The target was a PPOX class F420-dependent oxidoreductase from Chloroflexota.

Target sequence: MPNTVIPDTHKDLVEKPYYAVVTTVMPDGQPQSTVVWADYDGEHIRFNTARGRQKDKNLQDNPKVTLVIVDPNNGFHWLEVRGTAEVTEEGGREQIEALSQKYTGQKYYYGYNTRTKPEDETRVVVRINATKVNLH

Starting minibinder sequence: MVEYTPEERERLRQIIREIGAEVGVDPKVVDEYIEIIINQFRTAGVTDEAKIERVVRAHLELVKRVEEYGMPEEAEQILATKLAQYIRQ

Predicted complex (target, then binder):
């Protein structure tokens, strides 16, 4: 699995609670963009979604993915990662809980940041295997 | 972090419901968000009632827009992030 090295100059973009925009490809070829919580584990830029959402369906059909994070205080400071998604159910709940902590300070996700009950969805980790990283 | 007494939690629920009615959020939707809002206040240690009212109003106005806009799946993460930001203000 290729990993993504984010240099110290841009680690703030993946470590701070900035929104990421992720783009996936619809069955008809249309790019679709959504806002997600994202993180970086030292090897991959990642995000989290639930089974059955449009981005999950798109990635099952076509694993091509692009993710952009822009510093909300400096539009000259941003990154784009292009690559292919690896989607796993394993660790999905743990990751959304960690993302909840990062973005809101809440230790847990369910009962704290969502109306959805844990039994009503399956969370997945999406790892981006980068083919291109553009740093600004 | 603060722990609310049962009486304080019930007062918080009443405040949230009253503001939801003033803003015009469906009472059923308000009830779905009550514990989320209280949990974020508890974790952040919020006790000032004027701040509680200001944050609840700002948040429920956003909830109302999200419910009307129909932006369903990503909206809860955005709402939770905005609530945390309002608390810090």
């Amino acid at each position: 699995m290729p990993n993504t090295v984010i240099p110290d100059t841009h680690k703030d973009l993946v470590e701070k609670p900035y929104y990421a925009v992720v783009t996936t490809v619809m069955p008809d070829g249309q790019p679709q963009s959504t806002v997600v919580w994202a993180d970086y584990d030292g090897e991959h830029i990642r995000f989290n979604t639930a089974r059955g959402r449009q981005k999950d369906k798109n990635l099952q059909d076509n694993p091509k993915v692009t993710l952009v994070i822009v510093d909300p205080n400096n539009g000259f400071h941003w990154l784009e990662v292009r690559g292919t998604a690896e989607v796993t159910e394993e660790g999905g709940r743990e990751q959304i809980e960690a993302l909840s902590q990062k973005y809101t300070g809440q230790k847990y996700y369910y009962g704290y940041n969502t109306r959805t009950k844990p039994e009503d969805e399956t969370r997945v980790v999406v790892r981006i295997n980068a083919t291109k990283v553009n740093l600004h | 972090m603060v722990e609310y007494t049962p009486e304080e939690r019930e007062r918080l629920r009443q405040i949230i419901r009253e503001i939801g009615a003033e803003v015009g959020v469906d009472p059923k939707v308000v009830d779905e968000y009550i514990e989320i809002i209280i949990n974020q206040f508890r974790t952040a240690g919020v006790t000032d009632e004027a701040k509680i009212e200001r944050v609840v109003r700002a948040h429920l106005e956003l909830v109302k827009r999200v419910e009307e806009y129909g932006m369903p799946e990503e909206a809860e993460q955005i709402l939770a992030t905005k609530l945390a930001q309002y608390i810090r203000q």

All structures and binding effects described here were computed, so they are predictions rather than measurements.

The first mutant of the binder was Glu32Lys+Glu73Pro+Gln77Met. In the starting design, which served as the initial reference, Glu32 and Glu73 formed salt bridges with target Arg115 and Arg53, respectively, and Gln77 lay against target Trp37. Predicted binding was much weaker. Met77 reached target Val35, Val36 and Trp37, but Pro73 lost the salt bridge and a backbone hydrogen bond to Arg53, and Lys32 put a positive charge beside Arg115. These polar losses probably outweighed the added packing.

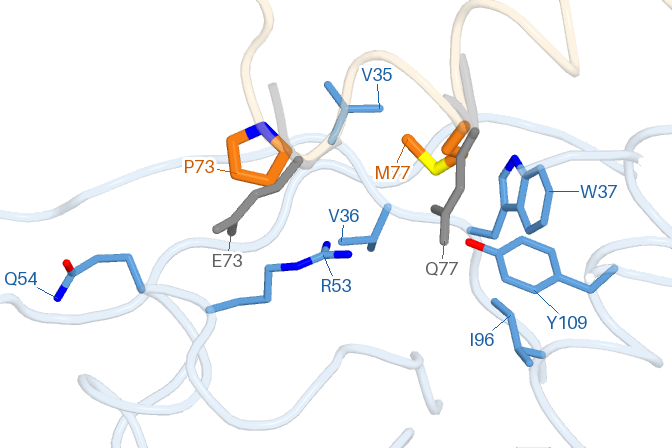
Gln77Met and Glu73Pro near target Val35, Val36, Trp37 and Arg53, with old side chains gray, new ones orange and target residues blue. Each close-up shows one of several predicted models, with close polar atoms joined by dashes; the description keeps to bonds found in a majority of the models.

Ile36Val+His59Phe+Gln77Glu altered binder Ile36, which touched target Tyr112, Thr114 and Arg115, along with the noncontacting His59 and Gln77 beside target Trp37. The modelled interaction got stronger, and this mutant became the reference. Binder Val36 kept only the Tyr112 contact, while Glu77 gained a hydrogen bond from its own backbone to Trp37, which binder Ala80 now also touched. Better seating around that tryptophan may have helped, although no single mutation could be credited.

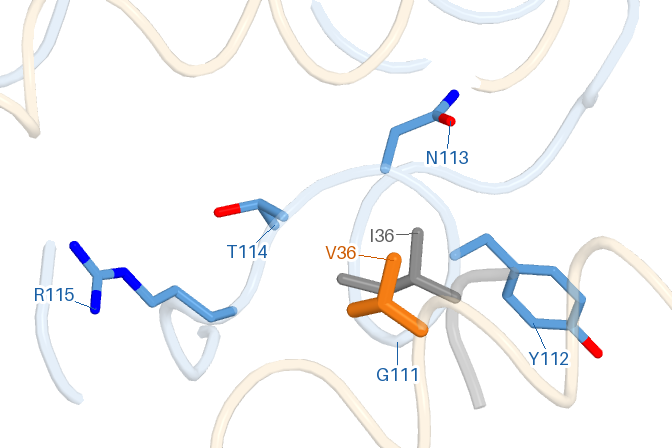
Ile36Val beside target Tyr112, Thr114 and Arg115.

Next came Asn39Thr+Thr43Gln+Glu74Met. Asn39 and Thr43 hydrogen-bonded to the target's Gly111 backbone and Gln106, respectively, and Glu74 paired with target Lys55. The combination was predicted to destabilize the complex greatly. The binder could not be placed reliably, so the loss of these polar contacts was only a possible explanation.

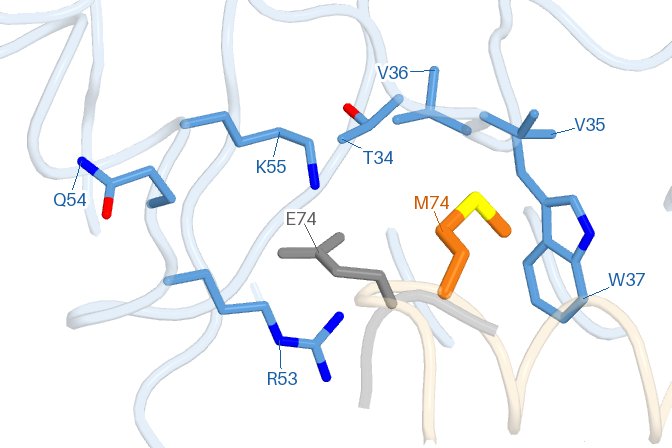
Glu74Met with target Thr34 and Lys55.

Ile78Val shortened a side chain resting on target Tyr19 and Val35. Predicted binding was essentially unchanged, and the reference kept Ile78. Valine reached both partners, suggesting that the extra methyl group was dispensable.

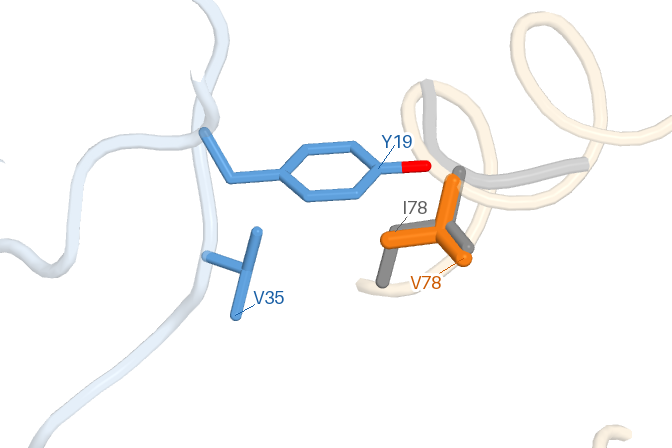
Ile78Val beside target Tyr19 and Val35.

Glu77Leu+Ile78Val repeated that shortening and also replaced the glutamate against target Trp37. The modelled interaction got weaker. Leu77 touched target Val36 and Trp37 without the backbone hydrogen bond, and Val78 no longer reached target Val35. Because Ile78Val alone had been neutral, leucine was the likely cause, perhaps by shifting the helix.

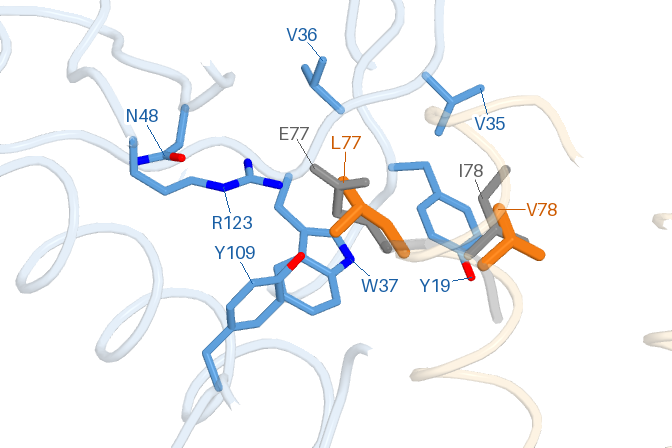
Glu77Leu+Ile78Val near target Tyr19, Val35, Val36 and Trp37.

In Glu67Tyr+Glu77Thr+Ile78Gly, the same two positions changed together with Glu67, a salt-bridge partner of target Arg115. Predicted binding was far weaker. Tyr67 hydrogen-bonded to Arg115 and Thr77 preserved the contacts with target Trp37, but Gly78 only grazed target Tyr19. Lost hydrophobic packing, glycine's poor helix propensity and the missing charge pair could all have contributed.

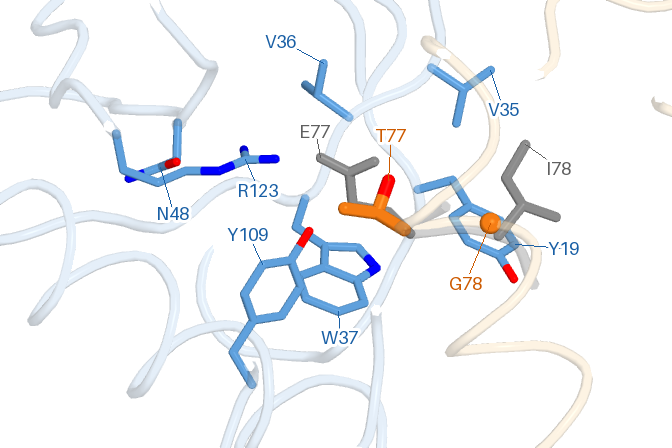
Glu77Thr and Ile78Gly near target Tyr19, Val35 and Trp37.

Ala84Gly removed a methyl group that sat against target Thr104. This mutation was predicted to destabilize the complex. Gly84 made no persistent target contact, so alanine probably contributed through its small packing surface, its support of the helix, or both.

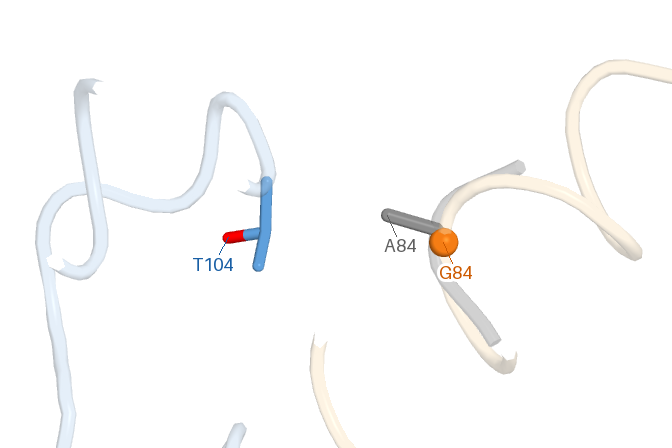
Ala84Gly beside target Thr104.

Gln40Tyr+Glu77Ser replaced Gln40, which hydrogen-bonded to the target's Asn113 and Tyr112 backbone, and Glu77 against target Trp37. The result was a weaker modelled interaction. Ser77 retained the Trp37 contacts. Tyr40 packed more widely and bonded to target Thr104 and Asn113, but gave up the Tyr112 backbone bond. That loss or the shorter side chain at 77 might have been responsible.

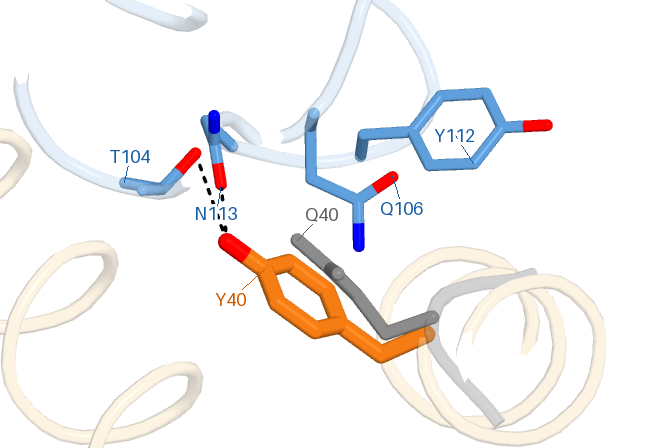
Gln40Tyr among target Thr104, Gln106, Tyr112 and Asn113.

The next mutant was Pro72Gln+Glu77Ile+Thr81Asp. Pro72 had only brushed target Arg115, whereas Glu77 and Thr81 both hydrogen-bonded to target Trp37, with Thr81 also leaning on target Tyr19. Predicted binding was weaker. Asp81 hydrogen-bonded to Tyr19, but both bonds to Trp37 disappeared, as did packing by binder Ile78 on Tyr19. This helix probably fitted less snugly.

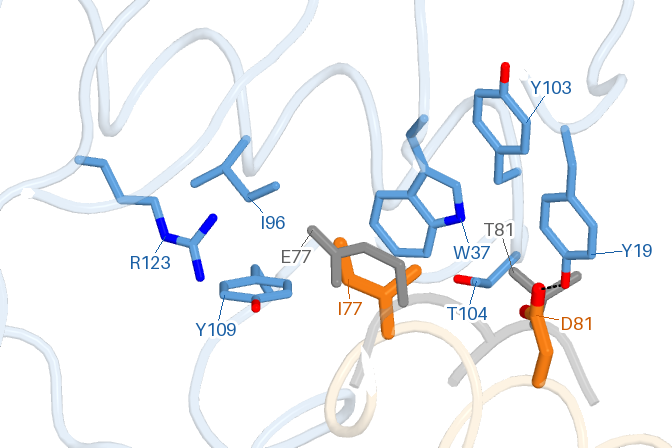
Glu77Ile and Thr81Asp near target Tyr19, Trp37 and Thr104.

Tyr33Glu+Glu76Trp exchanged a ring lying against target Arg115 and a carboxylate that hydrogen-bonded to target Thr114 and Thr116. The modelled interaction became much weaker. No dependable binding geometry emerged to show why, though a bulky indole may have been hard to accommodate beside this polar loop.

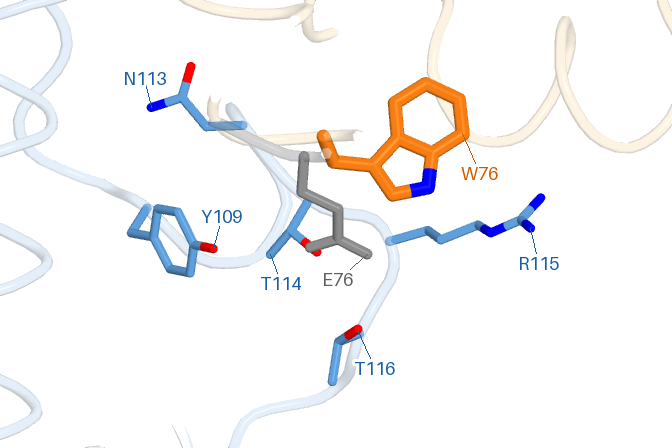
Glu76Trp with target Thr114, Arg115 and Thr116.

Thr43Asn changed a residue that hydrogen-bonded to target Gln106 and touched target Tyr112. It was predicted to destabilize the complex. Asn43 kept both interactions, so the contacts did not explain the difference.

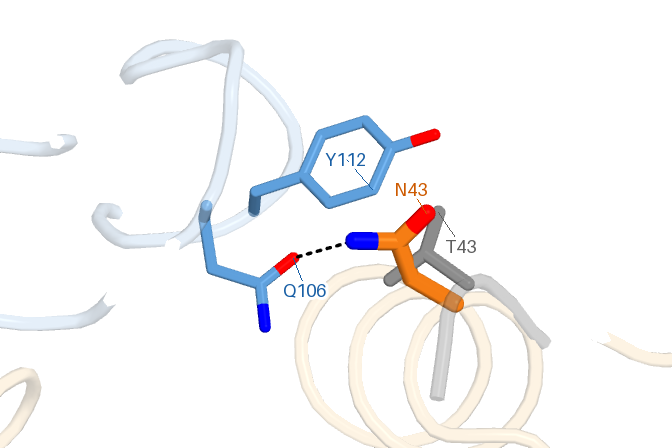
Thr43Asn beside target Gln106 and Tyr112.

Asp31Glu+Glu77Leu+Ile78Val revisited the pair facing target Trp37, Tyr19 and Val35, adding a mutation at Asp31, which had no lasting target contact. Predicted binding was weaker than for the reference. Glu31 found no partner, and although Leu77 extended to target Tyr109, its backbone bond to Trp37 and the contact between Val78 and Val35 were again absent. The same disturbance as before seemed likely.

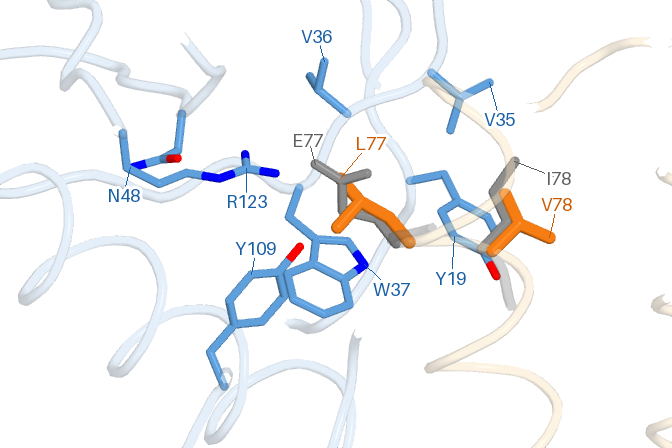
Glu77Leu and Ile78Val near target Tyr19, Val35, Trp37 and Tyr109.

Gln40His put an imidazole in place of the amide that bonded to the target's Asn113 and Tyr112 backbone. The mutation was predicted to stabilize the complex and was carried into the reference. His40 kept both bonds while adding packing and a hydrogen bond with target Gln106. Unlike tyrosine, the compact polar ring apparently extended the network without sacrificing any of it.

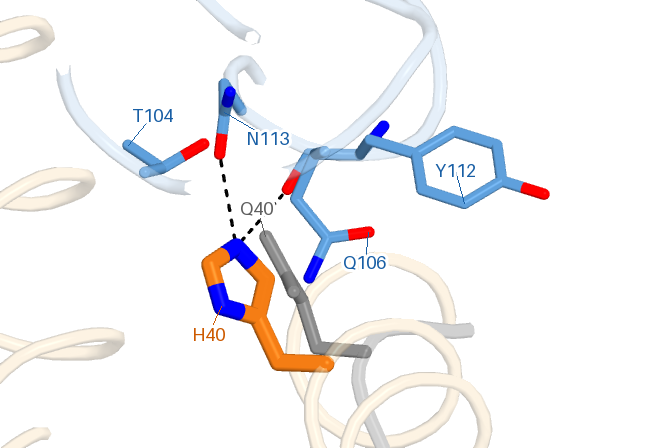
Gln40His among target Gln106, Tyr112 and Asn113.

Glu74Tyr+Glu76Asn neutralized two acidic residues, the first paired with target Lys55 and the second resting on target Thr114. The modelled interaction got weaker. Tyr74 lay against target Thr34 and Val35, and Asn76 hydrogen-bonded to Thr114, but the Lys55 salt bridge was gone, along with that between binder Glu67 and target Arg115. The neutral contacts evidently did not repay the lost charge pairs.

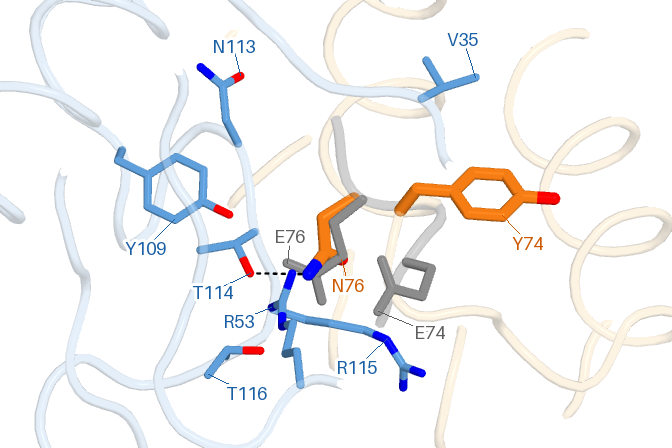
Glu74Tyr+Glu76Asn near target Val35, Arg53 and Thr114.

In Thr43Ala+Glu77Gln, the outgoing threonine had bonded to target Gln106 and the glutamate had lain against target Trp37. Predicted binding weakened. Gln77 added a hydrogen bond to the Trp37 backbone, but Ala43 scarcely reached Gln106, and binder His40 lost its bond to that residue too. Loosening around Gln106 was a plausible cause, though the missing charge at 77 could also have mattered.

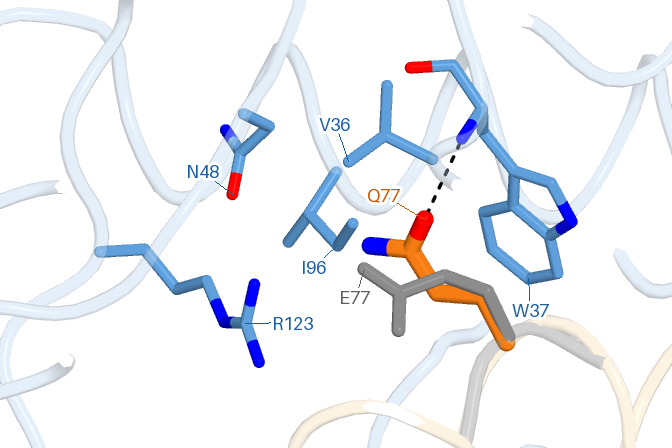
Glu77Gln near target Val36, Trp37 and Arg123.

Tyr33Thr+Ile78Trp shrank a side chain against target Arg115 and enlarged the one on target Tyr19 and Val35. A large destabilization of the complex was predicted. Thr33 still touched Arg115, whereas Trp78 retained only Tyr19. Tryptophan was probably too large for this patch, but removal of the ring at 33 may have shared the blame.

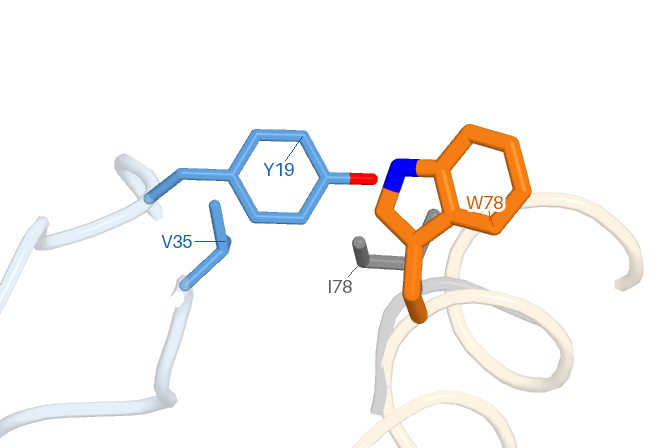
Ile78Trp beside target Tyr19 and Val35.

Val66Ala+Ile78Val trimmed Val66, which had no persistent target contact, and Ile78 on target Tyr19 and Val35. Predicted binding was stronger, and the mutant became the reference. Val78 kept both partners, while Ala66 gained none. Since Ile78Val had been neutral in an earlier reference, Val66Ala may have helped by adjusting the binder's internal packing, but it was not tested alone and the contacts left the gain unexplained.

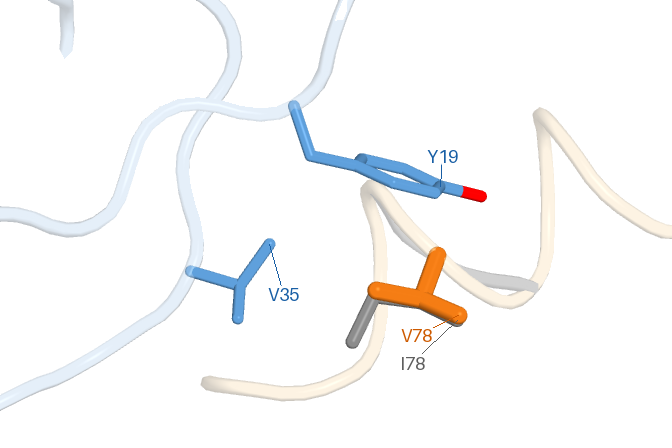
Ile78Val with target Tyr19 and Val35.

This mutant was the best design overall. It carried Ile36Val+Gln40His+His59Phe+Val66Ala+Gln77Glu+Ile78Val, had a confidently modelled interface, and was predicted to bind far more strongly than the starting design.

Final sequence: MVEYTPEERERLRQIIREIGAEVGVDPKVVDEYIEVIINHFRTAGVTDEAKIERVVRAFLELVKRAEEYGMPEEAEEVLATKLAQYIRQ

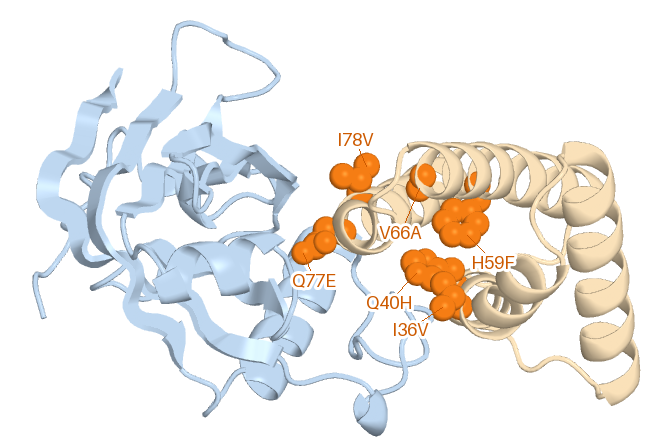
The final complex, with the target pale blue, the binder pale orange and side chains that differ from the start shown as orange spheres.

Taken together, the predictions favored a binder with a compact packing surface, a polar network and complementary charge. Against the target's Tyr19, Val35, Trp37 and Thr104, they favored Glu77, a medium branched side chain at 78 (valine or isoleucine), Thr81 and Ala84. Along the target's Gln106 and Gly111 to Asn113, the hydrogen bonds came from binder Asn39, His40, Arg42 and Thr43, with single mutations supporting histidine over glutamine at 40 and threonine over asparagine at 43. Binder glutamates at 32, 67, 73, 74 and 76 met the target's basic Arg53, Lys55, Arg115 and Arg123.

The predictions disfavored glycine at 84 and leucine at 77. On the less direct evidence of combined mutations, they also argued against removing or reversing the negative charges, placing glycine or tryptophan at 78, and trading backbone hydrogen bonds for extra side-chain packing.